Mutating a nanobody against a Solimonas DUF1161 protein

The target is a DUF1161 domain-containing protein from Solimonas: MRHILLGTVLATMATPALPAKACEELGAEISAKIEAKGIRGYSLRLVPAAQVGDQTVVGSCESGAMKLVYRRQ

The starting nanobody, numbered sequentially along its chain, is: QVQLQESGGGLVQAGGSLRLSCAASGSISRILAMGWYRQAPGKQRELLASITSSGSTKYADSVKDRFTISRDNAKNTVYLQINSLKPEDTAVYYCNSYILRGNGDINSYWGQGTQVTVSS

Structure prediction before any mutation:
């Protein structure tokens, strides 16, 4: 197994545009699962892990630096 | 606000084909994914196909041989090609989209649906 894959992920996060698409695709995926359960009247939000507080976390990306939080409206 | 408008439904004979379209309009920052669902009377809404902003697609096993999802270059319109139609495909077909708003929220939006009726 090559260690380049781990280093490549870290390098991507440390230089030009981070893989924001991965967090956004996670958000769409989790939203689709929520919709499949028939749940309506919610929103999701990407927040830095330090800003989560007592919000409900439904996903994590950017190696844990970003959290996807769920909110009923 | 965001609006989704489906079109392309109608009455078709078994074995036929339709191409459904869904156009998104309004205050859109970024569309993360678009998808197609259907719901027949008395049944649960079923996810058929989805496509992400990067072009990644997913299909329900029940339709992957016959249905194809695609996006145009404008990225605000999604299509569903539905081939080899059977009477059991009769349903209202809904488009949905997951959209990133300027305030950082990701919200789900739905169209009003388009009826597909397959006669034998």
């Amino acid at each position: 197994m090559r260690h380049i894959l781990l280093g490549t992920v870290l390098a991507t996060m440390a230089t030009p545009a981070l893989p924001a698409k991965a967090c956004e695709e996670l958000g769409a995926e989790i939203s689709a699962k929520i919709e499949a359960k028939g749940i309506r009247g919610y929103s999701l939000r990407l927040v830095p892990a330090a800003q989560v507080g007592d919000q409900t976390v439904v996903g994590s990306c950017e190696s844990g630096a970003m959290k996807l939080v769920y909110r009923r409206q | 606000q965001v609006q989704l408008q489906e079109s392309g439904g109608g009455l078709v004979q078994a074995g036929g084909s339709l191409r459904l379209s869904c156009a998104a309009s309004g205050s859109i920052s970024r569309i993360l994914a678009m998808g197609w669902y259907r719901q027949a009377p008395g049944k649960q809404r079923e996810l058929l196909a989805s496509i992400t902003s990067s072009g990644s697609t997913k299909y329900a096993d029940s339709v992957k041989d016959r249905f194809t999802i695609s996006r145009d270059n404008a990225k605000n319109t999604v299509y569903l090609q539905i081939n080899s139609l059977k009477p059991e495909d009769t349903a209202v077909y809904y488009c949905n989209s997951y959209i990133l708003r300027g305030n950082g929220d990701i919200n789900s939006y739905w169209g009003q649906g388009t009826q597909v009726t397959v006669s034998s």

All structures and effects on binding described here are computed, and none has been tested in the lab.

How does G104P rate as a change to binding? In the starting nanobody, our first template, G104 sits in CDR3 and only grazes target L44, R45 and L46.

Result: Very harmful, by prediction. No reliable bound structure emerges, and the template stays. Proline restricts the backbone and has no amide hydrogen, which may suit this stretch of loop poorly.

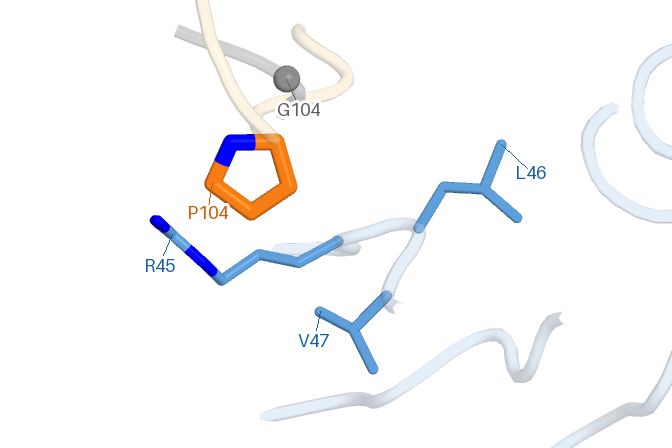
G104P beside target R45, L46 and V47, with the old side chain gray, the new one orange and target residues blue. These views use one predicted model apiece and draw its polar contacts as dashes; the text follows the consensus of the predictions, so the two can differ.

Do L32D, Y98F and L100Y give the target a stronger partner? L32 in CDR1 rests against target E24. In CDR3, Y98 covers target A28, S31, A32 and E35, while L100 brushes target E24.

Result: No, a far weaker one is predicted, with no convincing placement. Aspartate near target E24 could cause repulsion, though the three effects cannot be separated.

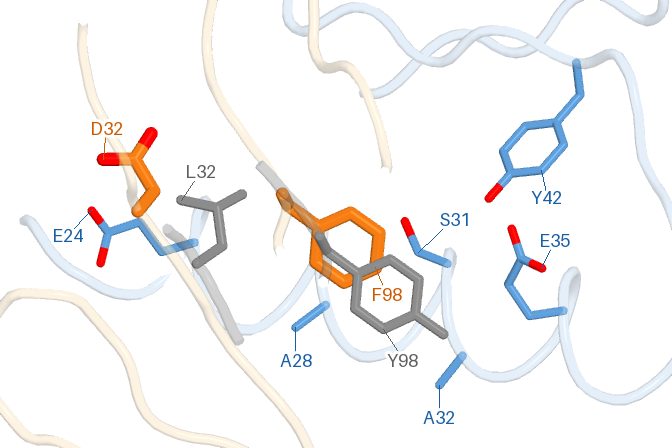
Y98F and L32D with target E24, A28, S31, A32 and E35.

Does S54Y strengthen, weaken or preserve binding? S54, in CDR2, hydrogen bonds to target E25.

Result: Strengthens it, by this estimate, and the design becomes the template. Y54 trades that bond for packing against target K21 and E24. Elsewhere, binder L100 reaches target P19 and binder N107 bonds to the backbone of target Y42. These gains plausibly outweigh the packing lost by binder T52 and W110.

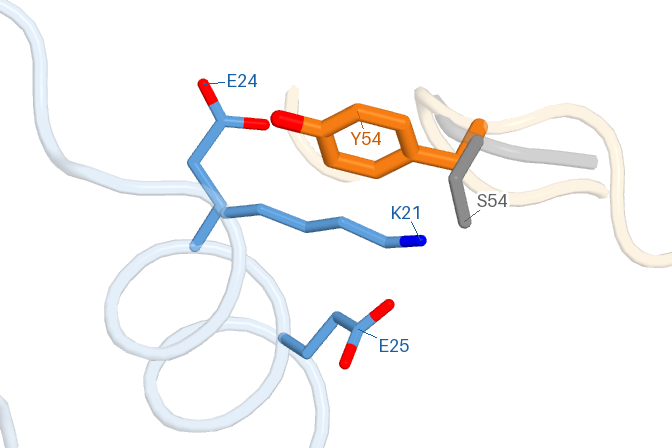
S54Y beside target K21, E24 and E25.

Would D105I make a better binder? D105, in CDR3, lies against target S43 and forms salt bridges with target R45 and R71.

Result: No, a far worse binder is expected, and the model cannot settle on a complex. Isoleucine cannot pair with the arginines, which this particular template may depend on.

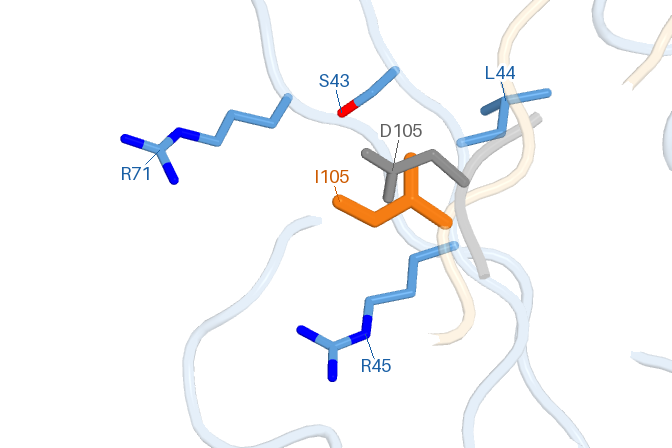
D105I among target S43, L44, R45 and R71.

Do Y98V, G102Y and D105P undermine what the template does well? Within CDR3, Y98 spans the target helix from A28 to E35, G102 skims target P16, and D105 pairs with the two target arginines.

Result: Yes, they undermine predicted binding. V98 reaches only target S31, Y102 finds no lasting partner, and P105 loses the salt bridges. Hydrogen bonds from binder N103, N107 and S108 also vanish, suggesting a disturbance along the loop.

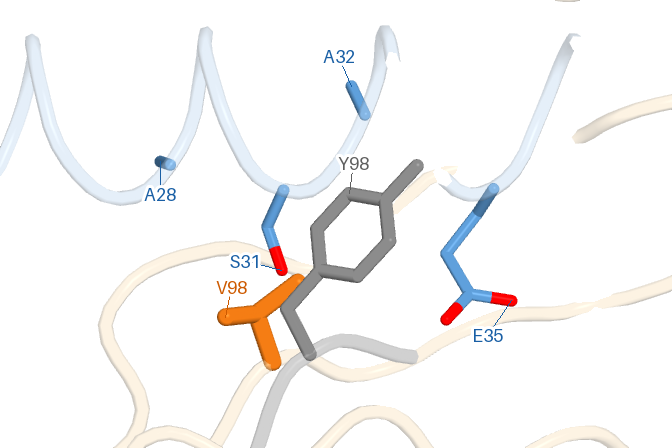
Y98V against target A28, S31, A32 and E35.

Are Y54A, D105I and S108T favorable together? Y54 leans on target K21 and E24, D105 pairs with target R45 and R71, and S108 in CDR3 touches and hydrogen bonds to target E35.

Result: Yes, favorable in the model, and all three enter the template. A54 hardly meets the target, but I105 lies along target R45, and T108 touches target E35 and bonds to target Y42. Binder G104 gains a backbone hydrogen bond with target L46, and binder I106 reaches target G27. D105I fared badly alone, so its effect depends on its companions. Backbone pairing with the target strand may compensate for the missing salt bridges.

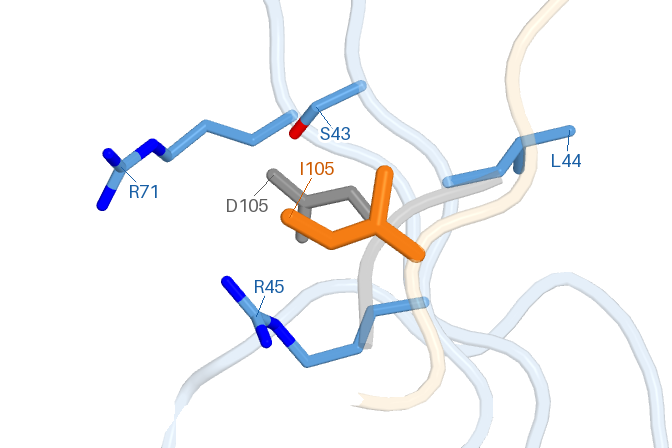
D105I with target S43, L44, R45 and R71.

How do R30H, Y98N and G104W rate? R30 in CDR1 forms a salt bridge with target E24, Y98 covers target S31, A32 and E35, and G104 bonds to the backbone of target L46.

Result: Neutral, by prediction, so the template stays. The binder shifts, H30 touches target L18 and hydrogen bonds to target E24, and N98 nearly leaves the helix. W104 keeps the backbone bond and nestles among target A17, L18, P19, L46 and M66. That largely hydrophobic contact may offset losing the tyrosine.

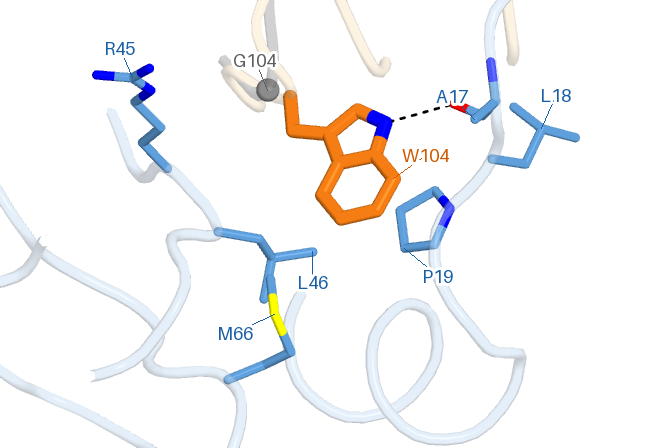
G104W among target A17, L18, P19, L46 and M66.

Does T108I give the target a stronger partner? T108 sits against target E35 and hydrogen bonds to target Y42.

Result: No, a weaker one is predicted. The nanobody docks differently, with I108 touching target L46 and pairing with the backbone of target L44. The larger, nonpolar side chain may fit poorly in the original arrangement.

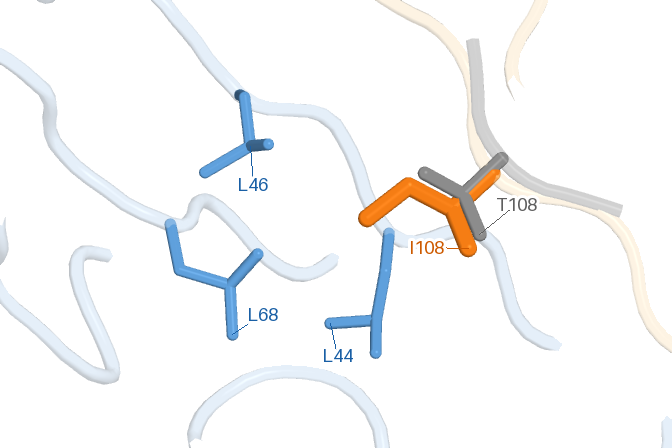
T108I near target L44, L46 and L68, with the old binder laid onto the new pose.

Do L32I, A33L and I105Y strengthen, weaken or preserve binding? L32 contacts target E24 and G27, its CDR1 neighbor A33 grazes target A28, and I105 rests on target R45.

Result: They weaken it greatly, by this estimate, leaving no dependable complex. Leucine at binder position 33 might crowd the target helix, but the other mutations could contribute.

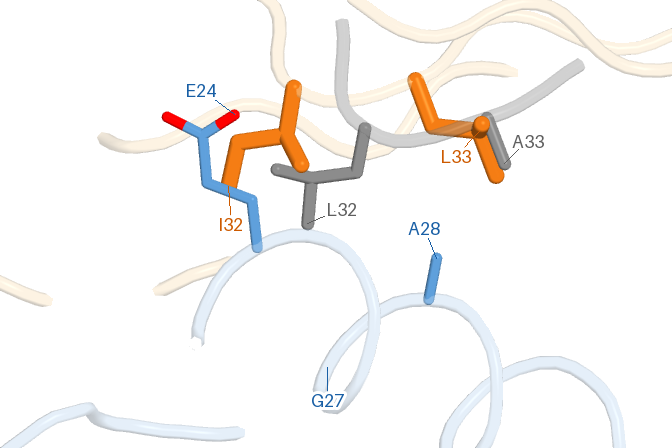
L32I and A33L beside target E24, G27 and A28.

Would R30K, A33G and N107L make a better binder? R30 pairs with target E24, A33 just reaches target A28, and N107 in CDR3 has no consistent target partner.

Result: Yes, a better binder is expected, and it becomes the template. K30 keeps the salt bridge, G33 remains marginal and L107 stays unengaged. The gains lie elsewhere: binder L32 meets target A28, while framework Y37 and L47 meet target E35 and A36, respectively. Glycine may let the helix settle closer, although no mutation can be credited alone.

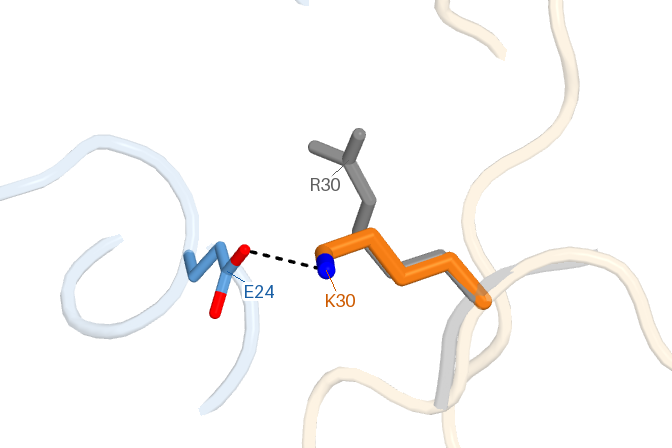
R30K beside target E24.

Does T108I undermine this updated template? T108 still touches target E35 and bonds to target Y42.

Result: Yes, predicted binding suffers badly. I108 keeps the contact with target E35 but has no hydroxyl for the hydrogen bond, and packing by binder L32, L47 and Y98 rearranges along the helix. A bulkier hydrophobic group seems ill suited to this polar spot.

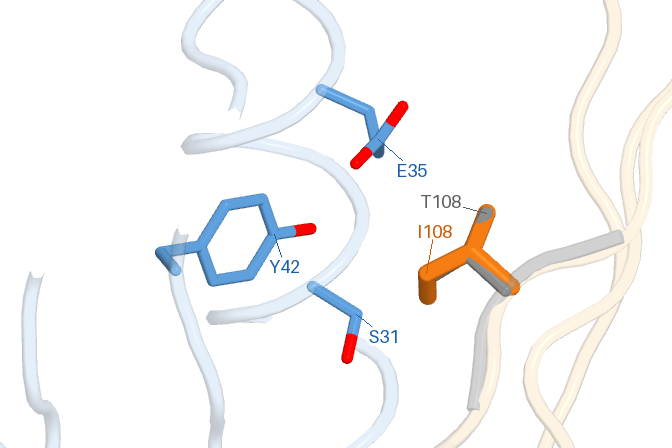
T108I with target S31, E35 and Y42.

Are L32I, L100M and T108G favorable changes? L32 lies against target E24, G27 and A28, L100 against target L46, and T108 engages target E35 and Y42.

Result: Neutral in the model, and the template stays. I32 keeps the same partners, M100 adds target E24, and G108 loses contact. Binder K30 gives up its salt bridge, while binder A54 gains a backbone hydrogen bond to target E25. Losing the threonine is tolerable here, hinting that isoleucine's trouble was partly bulk, though the new contacts may mask a cost.

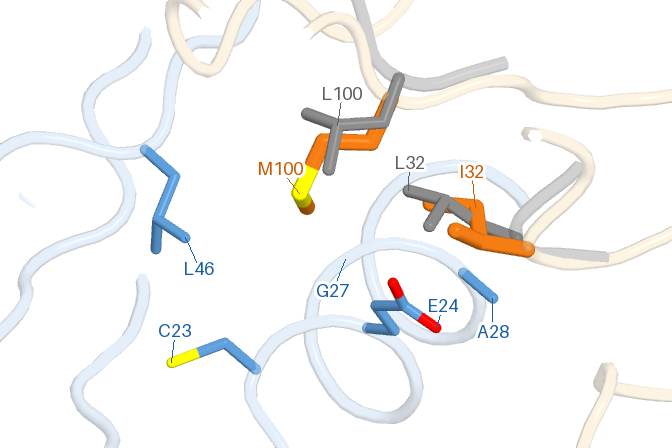
L32I and L100M with target E24, G27, A28 and L46.

How do L32T, T52S and Y98L rate? L32 covers target E24, G27 and A28, T52 in CDR2 bonds to target E25 and touches target A28, and Y98 covers target S31, A32 and E35.

Result: Very harmful, by prediction, with no trustworthy docking. All three side chains shrink, so together they probably leave too little surface against the helix.

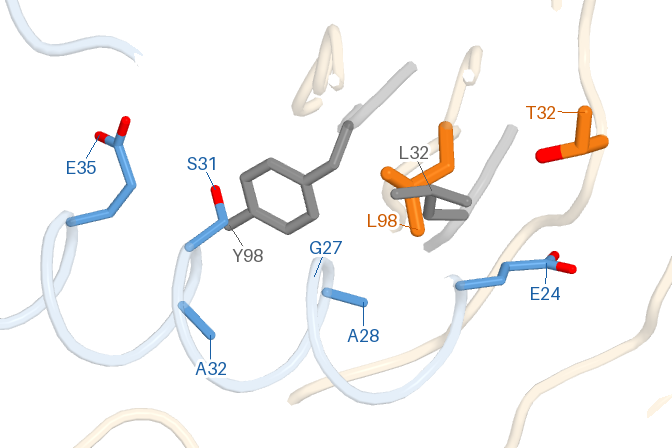
Y98L and L32T along target E24, G27, A28, S31, A32 and E35.

Does I106D give the target a stronger partner? I106, in CDR3, fits against target G27 and L46 and pairs with the backbone of target L44.

Result: No, a much weaker one is predicted. The binder shifts, D106 only skims target L44 and R45, and the backbone bond disappears. Binder R45 gains a salt bridge with target E35, but binder K30 loses its own. A charged group is probably costly in this nonpolar space between helix and strand.

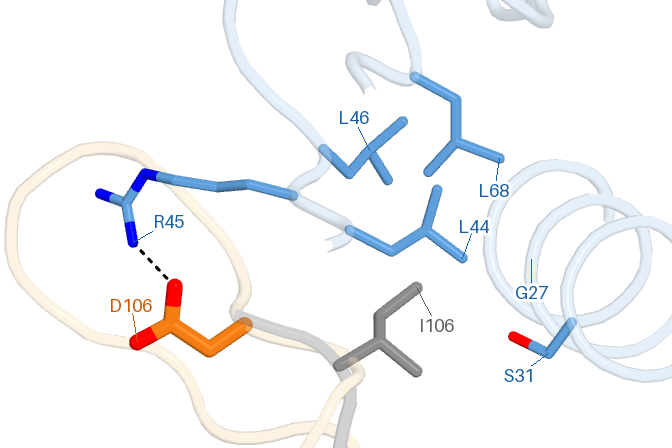
I106D among target G27, S31, L44, R45, L46 and L68.

Do A54I, N103E and G104L strengthen, weaken or preserve binding? A54 lightly touches target E25, N103 in CDR3 brushes target R45, and G104 pairs with the backbone of target L46.

Result: They weaken it sharply, by this estimate. I54 rests on target E25, E103 grazes target L46, and L104 keeps the backbone bond. Binder I106 loses its packing against target L46, but these modest changes do not fully explain the drop.

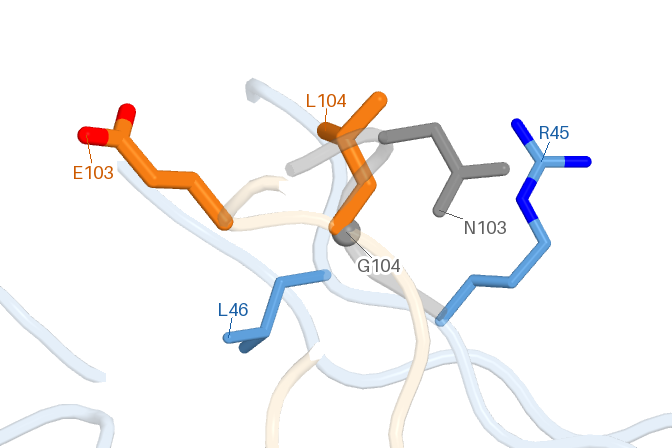
G104L and N103E beside target R45 and L46.

Would N96S, Y98D and G104L make a better binder? In CDR3, N96 just reaches target E35, Y98 covers target S31, A32 and E35, and G104 bonds to target L46.

Result: No, a far worse binder is expected, with no credible bound structure. Replacing a ring with a negative charge near target E35 is one likely cause. G104L, shared with the previous design, is another suspect.

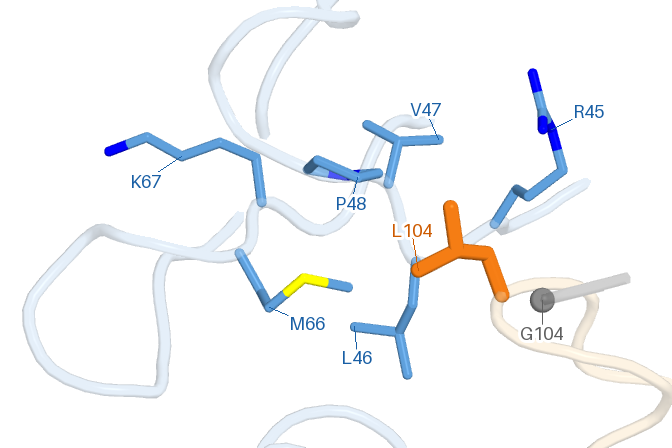
G104L near target R45, L46, V47 and M66, with the variant laid onto the earlier design's pose.

Do G33N, S53Y and A54R undermine the template? G33 in CDR1 and S53 and A54 in CDR2 make only glancing contact with target A28, E24 and E25, respectively.

Result: Yes, severely in the model, which finds no clear way to dock them. All three residues grow, so crowding may outweigh any attraction between arginine and the acidic helix.

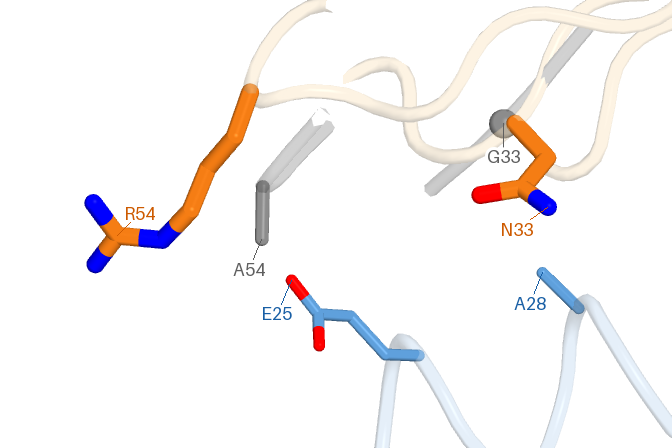
G33N and A54R beside target E25 and A28.

Is S56G a favorable change? S56, in CDR2, hydrogen bonds to target E25.

Result: Neither favorable nor harmful, by prediction, so the template stays. G56 makes no lasting contact. The lost bond seems dispensable, perhaps because binder T52 also bonds to target E25.

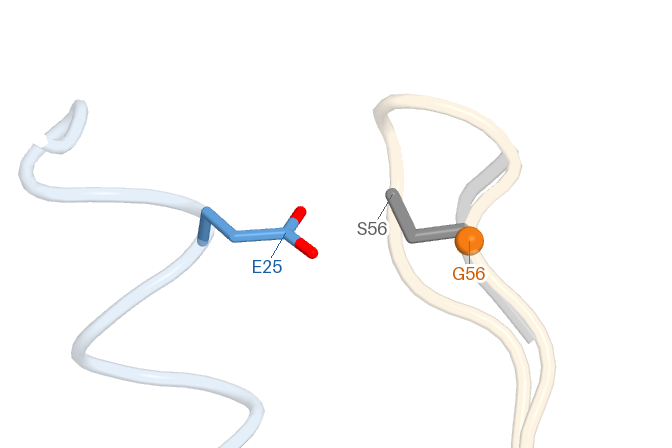
S56G beside target E25.

The best design carries R30K, A33G, S54A, D105I, N107L and S108T. Its interface is confidently modeled, and it is predicted to bind far better than the starting nanobody: QVQLQESGGGLVQAGGSLRLSCAASGSISKILGMGWYRQAPGKQRELLASITSAGSTKYADSVKDRFTISRDNAKNTVYLQINSLKPEDTAVYYCNSYILRGNGIILTYWGQGTQVTVSS

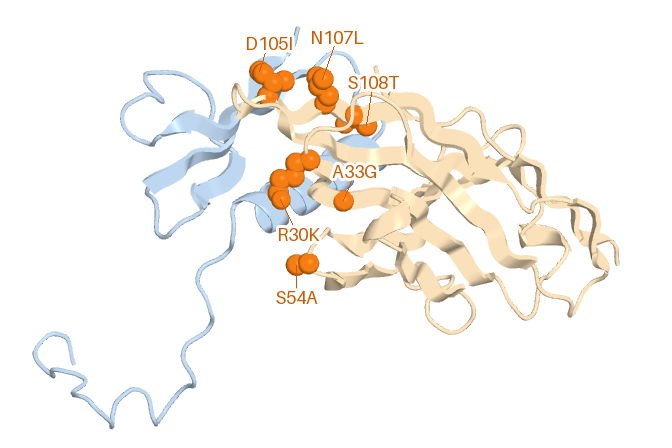
The final complex, with the target pale blue, the binder pale orange and side chains that differ from the start as orange spheres.

The predictions favor a binder that holds the target's acidic helix and neighboring strand together. On the strand, binder positions 104 and 106 pair backbones with target L46 and L44. Position 106 favors a hydrophobic side chain, and 104 suits glycine, with tryptophan tolerated in one combination. Isoleucine at 105 can lie along target R45, but succeeds only alongside other mutations.

Along the helix, the models favor broad packing from binder L32 and Y98, supported by framework Y37, L47 and W110, with a tiny residue at 33 and a small one such as threonine at 108. Binder K30, T52 and K58 supply charged or polar partners for target E24, E25 and E29, although the K30 salt bridge appears replaceable.

The clearest binder changes to avoid are proline at 104, aspartate at 106 and isoleucine at 108. Acidic residues at 32 or 98, added bulk at 33 and leucine at 104 also accompany poor predicted binding, though only combined mutations support those warnings.